# Varying a minibinder against an XRE-family regulator

An arginine projects from a helix of the target, offering a binder both a positive charge to pair with and a long side chain to lean on. The target is a Variovorax transcriptional regulator with an XRE-family helix-turn-helix domain, and the binder is a helical miniprotein of 85 residues.

Target sequence: MPVTRVPNIKKLRNDRELTQKRLAEAIGVTHRTIIRWEQGEGEPGIDDLLTLARYFGVSIDQLVGELLPDRDLGALPKMSDLSGRELDFWVATAQGDSPEMLDGEPVIVVPGQNPRPVLAYCSNWSHAGPILSEYDMHFTPTPSGIPFDGVLRMEKGVIARPAAHPTAAWGRNHLEAAMRAYLIATLGERIMT

Starting binder: SSEEDKEIDEALRDNLEAMVEAYEAGSPLFDVYLPFFLADEDAISFYLEFIDDLSEEEKDEIGREVVELIKRKLEEELEEKERRR

A model of the two together, with the target as the first chain:
Amino acid sequence: MPVTRVPNIKKLRNDRELTQKRLAEAIGVTHRTIIRWEQGEGEPGIDDLLTLARYFGVSIDQLVGELLPDRDLGALPKMSDLSGRELDFWVATAQGDSPEMLDGEPVIVVPGQNPRPVLAYCSNWSHAGPILSEYDMHFTPTPSGIPFDGVLRMEKGVIARPAAHPTAAWGRNHLEAAMRAYLIATLGERIMT
Amino acid sequence: SSEEDKEIDEALRDNLEAMVEAYEAGSPLFDVYLPFFLADEDAISFYLEFIDDLSEEEKDEIGREVVELIKRKLEEELEEKERRR
Repeated sequence: MPVTRVPNIKKLRNDRELTQKRLAEAIGVTHRTIIRWEQGEGEPGIDDLLTLARYFGVSIDQLVGELLPDRDLGALPKMSDLSGRELDFWVATAQGDSPEMLDGEPVIVVPGQNPRPVLAYCSNWSHAGPILSEYDMHFTPTPSGIPFDGVLRMEKGVIARPAAHPTAAWGRNHLEAAMRAYLIATLGERIMT
Repeated sequence: SSEEDKEIDEALRDNLEAMVEAYEAGSPLFDVYLPFFLADEDAISFYLEFIDDLSEEEKDEIGREVVELIKRKLEEELEEKERRR
């Protein structure tokens, strides 16, 4: 996902029960502009930042700072936002391993042996296969432009759902979606430390 | 910017074409995709704006009857969500 420059717009407008369209009207921008800002596909200019800050009654730091739901509500990043080796790290944790980060690589450390890399669950079908089978993973292709979990997905993707769990996940490919769905089913929707 | 707007519009156009194709083929995917929009008032609203911005030629190219059907379903759900507020 792109990094949003104004990560708190969505929370601030939702707290005030504003739709994207009503916010756009209130501050004098297009609806598409609000979408771009919330999804990190554009950034407000200085005048827009000042207008947003005044409108919401917050400082610019509160608009462009770190994601407030993680700090304000104590929320950790969502499992559905993980990708790459970070996703593999947490899949290994859910499998019952105790991975560590060593020089930026997730590894399993066994005393008296060389560290071995965490499996490539989200990129190698043979590594993911046992998880897919155990959870009876169901897949549905999605076109570009599908809204999922409050985000307009700009590219084609896949929704994965384990048969025994109601929560689905979206990903750009089958393994990404399936491993996110697996993590949600086993560890919950947010990383716990 | 207009470049970033083009990306959003291209994604929505691809989506609309996929939904029309599914409907015309009698595919169950139409009934799978549509609810993702219906669940979210913001998604309904921007999809309606996108449809309303299409030219008459674009609507004909995509499939006017099904585009209008999709528009009606979105409008009905938007009204229902507004009543529940």

All structures and binding effects here are predicted by computation, not measured in a laboratory. Each design is made from the best so far, called the reference, and compared with it. Changes are always in the binder.

## Design 1

Q: What does Phe37Ile/Ser45Glu do to the starting binder?

A: It is predicted to strengthen binding and becomes the reference. In helix 3, Ser45 only grazes the target, whereas Glu45 hydrogen-bonds to target Thr19 and lies against Lys21, whose charge plausibly suits an acid. In helix 2, Ile37 keeps target Pro147 but gives up Ile146. Either change could supply the gain.

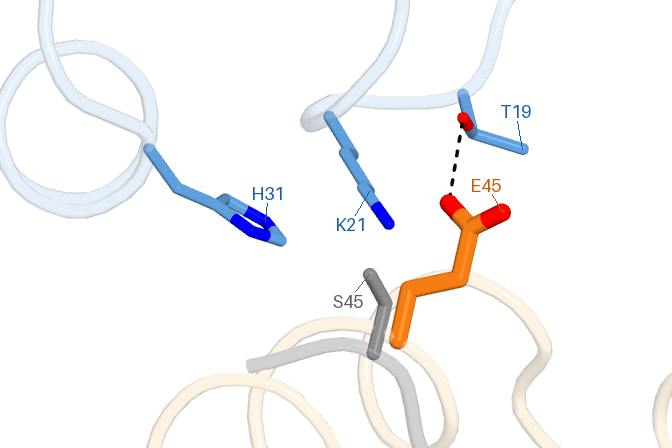
Ser45Glu with target Thr19, Lys21 and His31, the old side chain in gray, the new in orange and target residues in blue. In every panel, a dashed line is a polar contact in that particular model; the description keeps to bonds found in a majority of the models.

## Design 2

Q: How does Phe46Leu fare in helix 3?

A: Predicted affinity is higher, and the change is carried forward. Leucine retains target His31 and Ile35 while losing Leu152, and binder Glu49 gains a salt bridge to target Arg32. The smaller nonpolar side chain may let the helices settle together better.

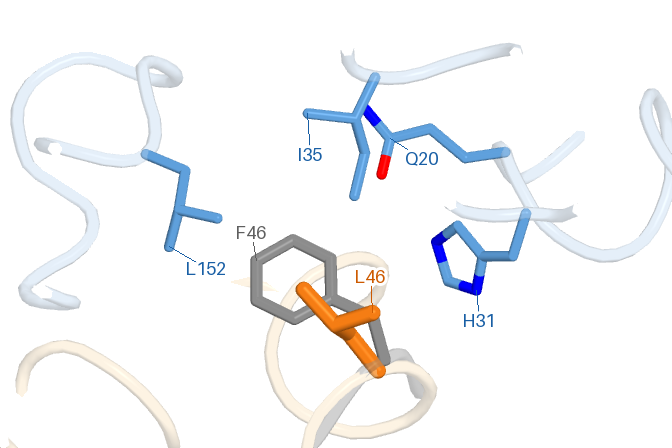
Phe46Leu with target Gln20, His31, Ile35 and Leu152.

## Design 3

Q: What follows from Val32Glu/Asp53Glu?

A: Predicted binding is about the same, so the reference stays. Binder Glu32 forms a salt bridge with target Arg161, and binder Glu53 with target Arg32. Such pairs may barely repay the cost of shedding water.

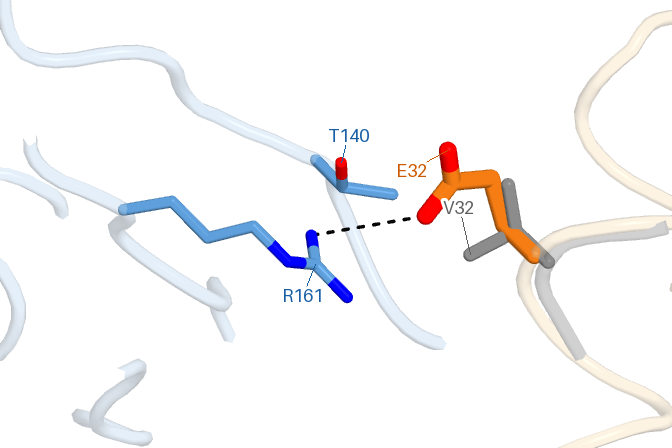
Val32Glu with target Thr140 and Arg161.

## Design 4

Q: How does the calculation treat Ala11Lys/Glu45Lys?

A: The pair is disfavored and is dropped. Lys11, in helix 1, touches target Ser144 and Met154 as alanine does. Lys45 loses hold of target Thr19 and Lys21, and binder Asp42 loses its salt bridge to target Arg13. Repulsion near Lys21 is a plausible cause, though neither change is isolated.

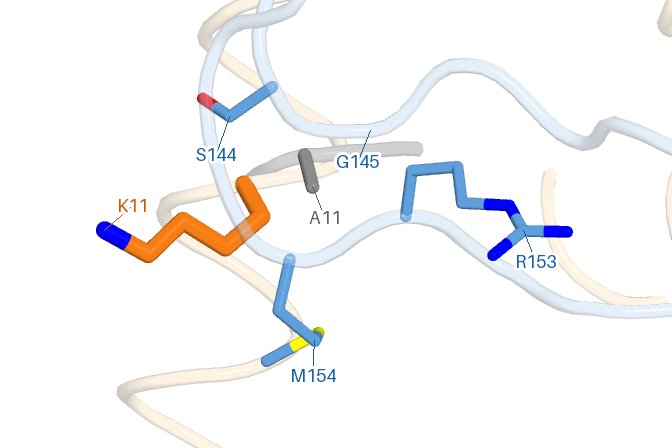
Ala11Lys with target Ser144 and Met154.

## Design 5

Q: What is the effect of Glu4Gln/Phe36Lys?

A: It comes out level in the prediction and is not kept. Gln4 replaces a salt bridge to target Arg36 with a hydrogen bond and also bonds to the backbone of target Glu41. Lys36 loses target Ile159 and sits near positive Arg161, but still contacts Ile146, Pro147 and Phe148. Its hydrocarbon stem may partly substitute for the ring.

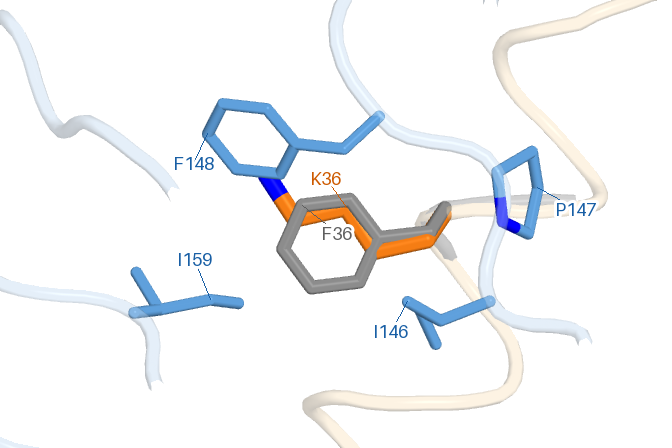
Phe36Lys with target Ile146, Pro147, Phe148 and Ile159.

## Design 6

Q: What does Asp53Glu do alone?

A: Predicted affinity is essentially unchanged, and the reference stands. The longer acid reaches from helix 3 to target Arg32, where aspartate has no lasting contact. That arginine already pairs with binder Asp9 and Glu49, so another partner may add little.

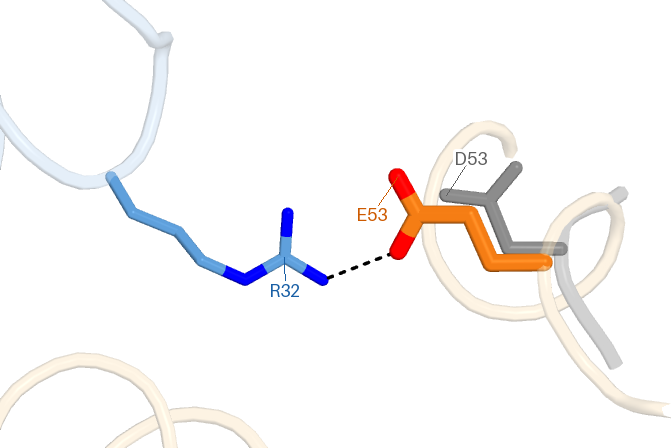
Asp53Glu with target Arg32.

## Design 7

Q: How does the same lengthening fare in helix 1, as Asp9Glu?

A: It is predicted to weaken binding, so Asp9 stays. Both acids form a salt bridge with target Arg32, and glutamate also rests against it. The contacts do not explain the loss, though the shorter acid may fit the spacing better.

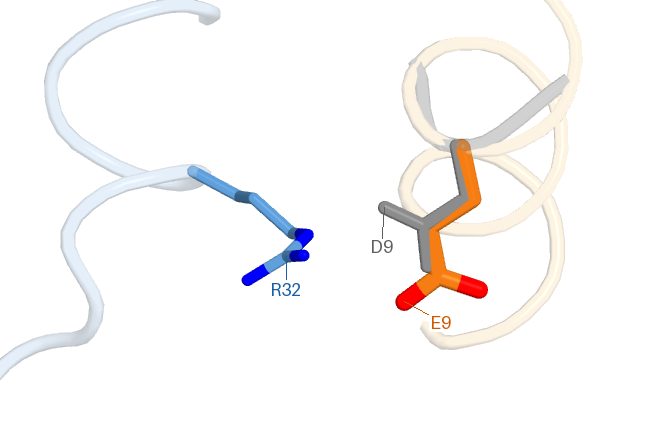
Asp9Glu with target Arg32.

## Design 8

Q: What happens with Val32Glu/Pro35Gly in helix 2?

A: The calculation has no clear preference, and the reference remains. Glu32 hydrogen-bonds to target Thr140 and pairs with Arg161, while binder position 35 has no stable contact in either form. Elsewhere the binder gains packing against target Pro141 and Pro147 but loses hydrogen bonds to Ser144 and Gly145, effects that may cancel.

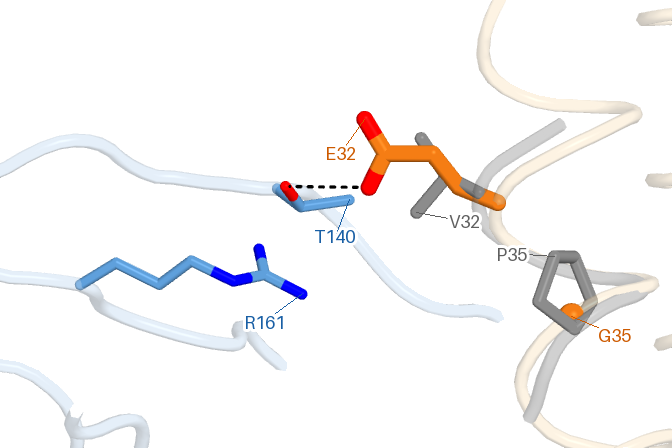
Val32Glu/Pro35Gly with target Thr140 and Arg161.

## Design 9

Q: What does the charge reversal Glu7Lys do?

A: Modelled binding holds steady, and the change is not adopted. Either side chain merely brushes target Met154 from helix 1, which suggests that charge matters little here.

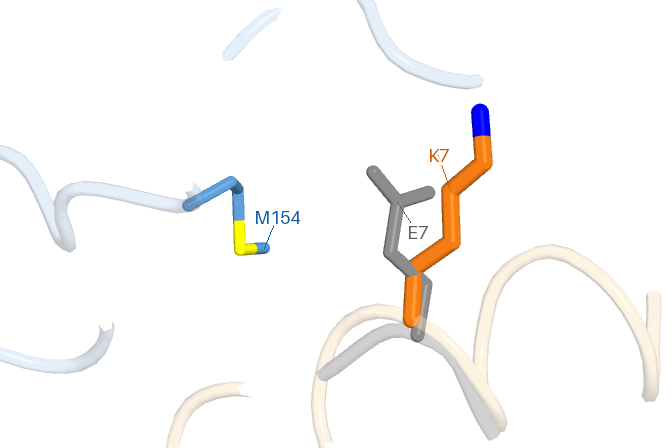
Glu7Lys with target Met154.

## Design 10

Q: How does Glu7Lys/Asp14Asn compare?

A: It roughly ties in the prediction, leaving the reference in place. Lys7 remains peripheral. Asn14 keeps a hydrogen bond to target Ser144 but loses the bond to its backbone and the salt bridge to Lys156. Binder Glu4 also loses its bridge to target Arg36, so these links appear dispensable.

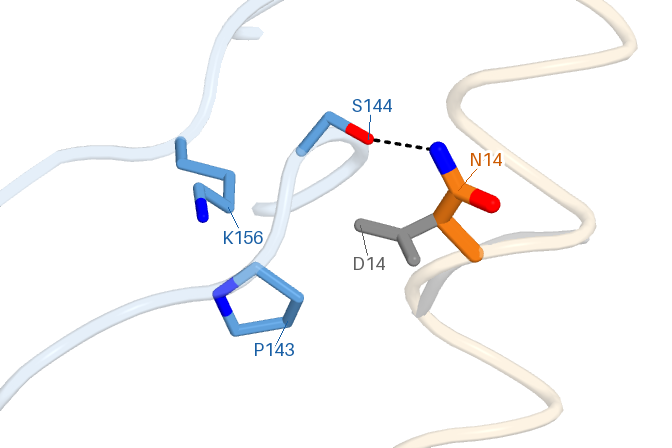
Asp14Asn with target Pro143, Ser144 and Lys156.

## Design 11

Q: What does Val32Glu contribute by itself?

A: Predicted affinity is similar, and valine stays. Glutamate turns a glancing contact with target Thr140 into packing and adds the Arg161 salt bridge. As in designs 3 and 8, that extra pairing brings no evident benefit.

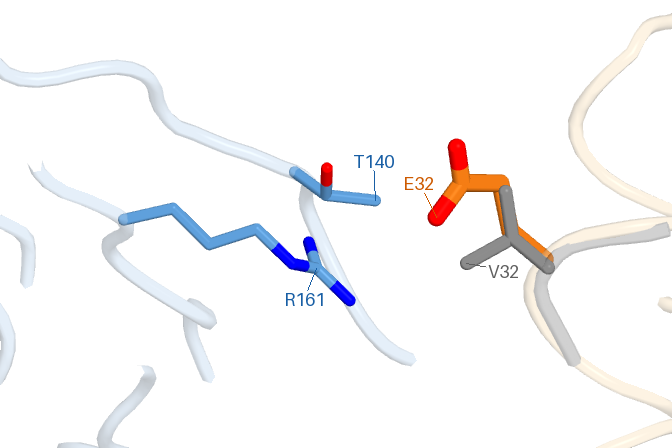
Val32Glu with target Thr140 and Arg161.

## Design 12

Q: Where does Ala11Ser/Phe36Met land?

A: It is neutral in the calculation and is set aside. Ser11 adds a hydrogen bond to the backbone of target Met154. Met36 loses target Pro147 but keeps Ile146, Phe148 and Ile159, suggesting that a flexible nonpolar chain can cover these strand residues.

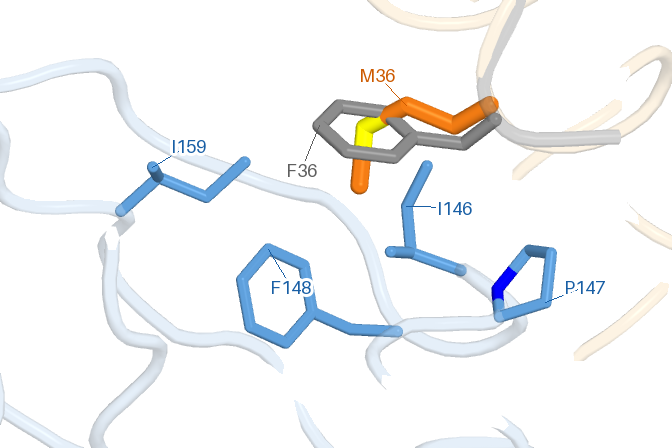
Phe36Met with target Ile146, Pro147, Phe148 and Ile159.

## Design 13

Q: What comes of Ser2Tyr?

A: The modelled interface is no better or worse, so the reference holds. Neither residue makes a persistent target contact from this loop at the binder's N-terminus.

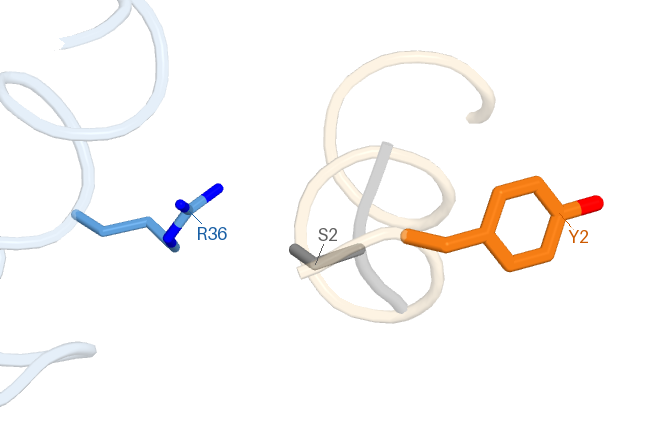
Ser2Tyr with target Arg36.

## Design 14

Q: How does Asn15Arg/Phe36Ser perform?

A: Predicted affinity is far lower, and the pair is rejected. The binder cannot be placed reliably, so only the old contacts offer clues. Asn15 nestles against target Pro143, Gly145 and Ile146, bonding to the backbone of Ser144 and Gly145, while Phe36 covers the adjoining nonpolar patch. Arginine may be too bulky, serine too small, or both.

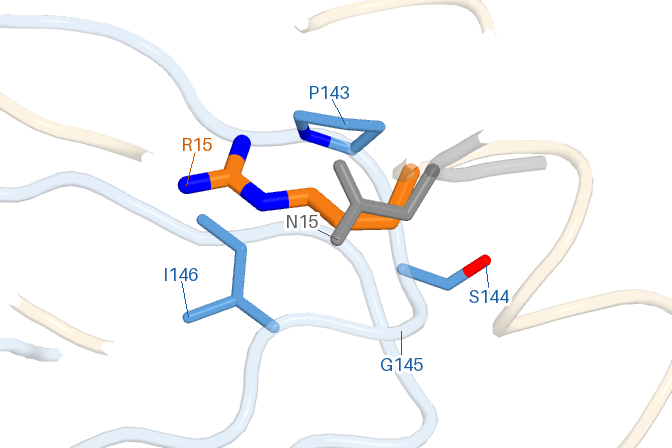
Asn15Arg with target Pro143, Ser144, Gly145 and Ile146.

## Design 15

Q: What does Asp42Trp/Phe50Glu do in helix 3?

A: It comes out far behind in the prediction and is discarded. No dependable binding arrangement emerges. In the reference, Asp42 pairs with target Arg13 and hydrogen-bonds to the Gln20 backbone, a role tryptophan is unlikely to fill. Phe50 hardly reaches target Arg32 but might support the binder's fold. Their shares of the loss cannot be separated.

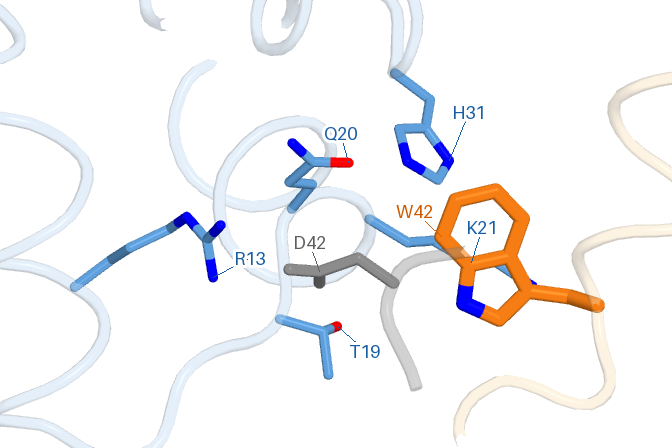
Asp42Trp, laid onto the earlier design's pose, with target Arg13, Thr19 and Gln20.

## Design 16

Q: How does Asp14Asn fare alone?

A: Predicted binding is much the same, and aspartate stays. Asparagine again keeps a hydrogen bond to target Ser144 while losing the Lys156 salt bridge, so a charge seems unnecessary here.

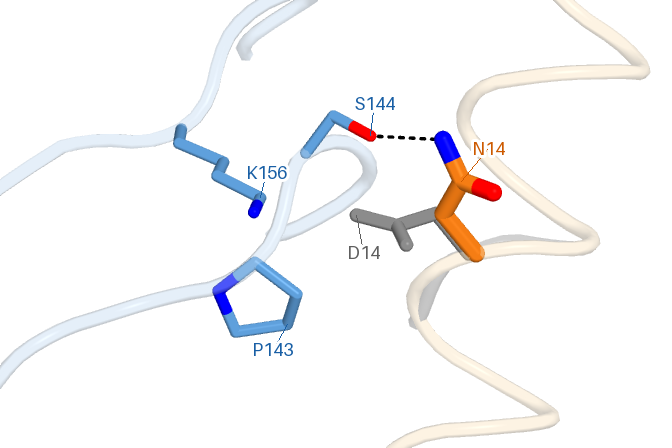
Asp14Asn with target Pro143, Ser144 and Lys156.

## Design 17

Q: What results from Asp5Glu/Leu46His?

A: The modelled interface deteriorates, and neither change is kept. Glu5 still touches target Arg32 but loses the salt bridge to Arg36. His46 retains target His31 and Ile35, adding hydrogen bonds to Gln20 and His31. The cost could lie in the lost bridge or in setting a polar ring against Ile35.

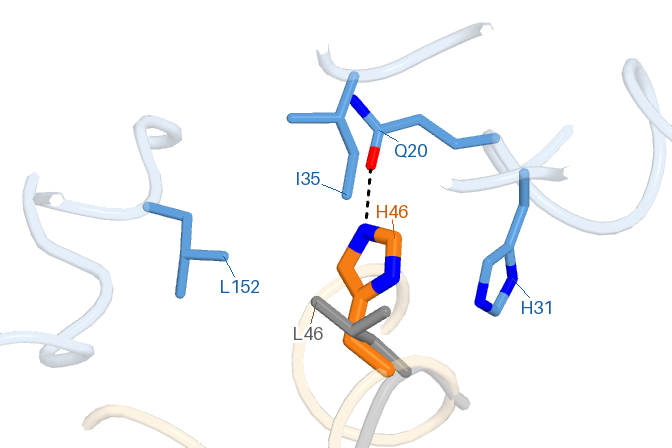
Leu46His with target Gln20, His31, Ile35 and Leu152.

## Design 18

Q: How does Ile8Trp/Asp14Val fare in helix 1?

A: It is disfavored by the calculation, and the reference stays. Trp8 keeps target Ile35 and Met154 and trades Arg32 for Arg36 and Leu152. Val14 loses the polar links to target Ser144 and Lys156, and binder Asn15 loses its backbone bond to Ser144. The large ring may displace the helix, or position 14 may need a hydrogen-bonding group.

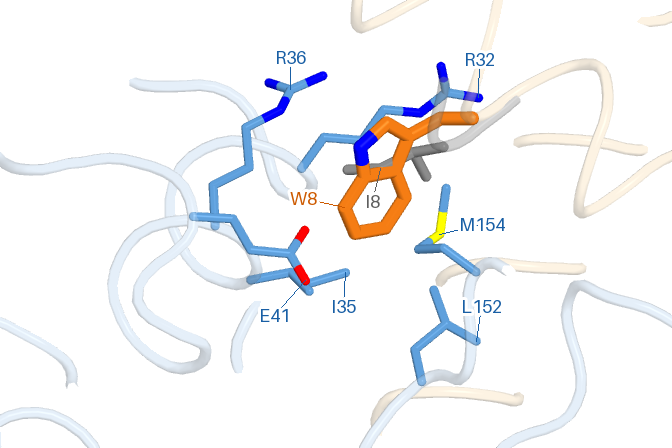
Ile8Trp with target Arg32, Ile35, Arg36, Leu152 and Met154.

## The overall best and what the target wants

Design 2, carrying Phe37Ile/Ser45Glu/Phe46Leu, is the best, with a confidently modelled interface and predicted binding far stronger than the start.

Final binder: SSEEDKEIDEALRDNLEAMVEAYEAGSPLFDVYLPFILADEDAIELYLEFIDDLSEEEKDEIGREVVELIKRKLEEELEEKERRR

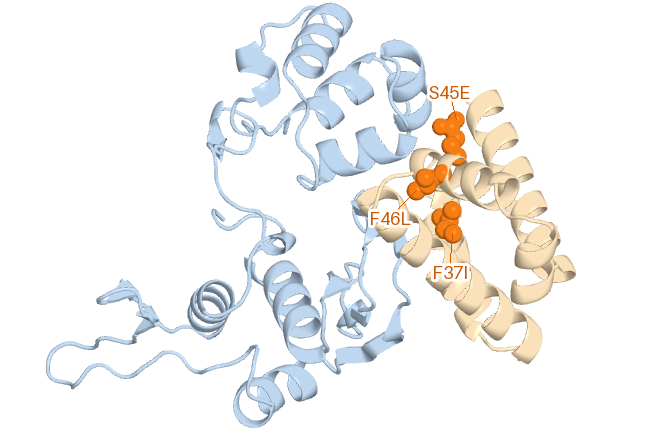
The final complex, with the target pale blue, the binder pale orange and side chains that differ from the start as orange spheres.

Against the target's helical region, the predictions favor well-placed acids: binder Asp5 at target Arg36, Asp9 and Glu49 at target Arg32, Asp42 at target Arg13, and Glu45 beside target Thr19 and Lys21. Medium-sized nonpolar residues, Ile8 and Leu46, cover target Ile35, with leucine preferred over phenylalanine at 46.

Along the target's strands and loops, they favor keeping binder Asn15 and Tyr33, which bond to the target backbone, and Ile37 against target Pro147. Binder position 14 appears to want a polar group, and position 36 a ring or long hydrocarbon stretch.

The predictions argue against glutamate at binder position 9. From paired changes only, they also caution against lysine at 45, histidine at 46, serine at 36, and bulky residues at 8, 15 or 42. Extra salt bridges from binder positions 32 and 53 bring no predicted gain.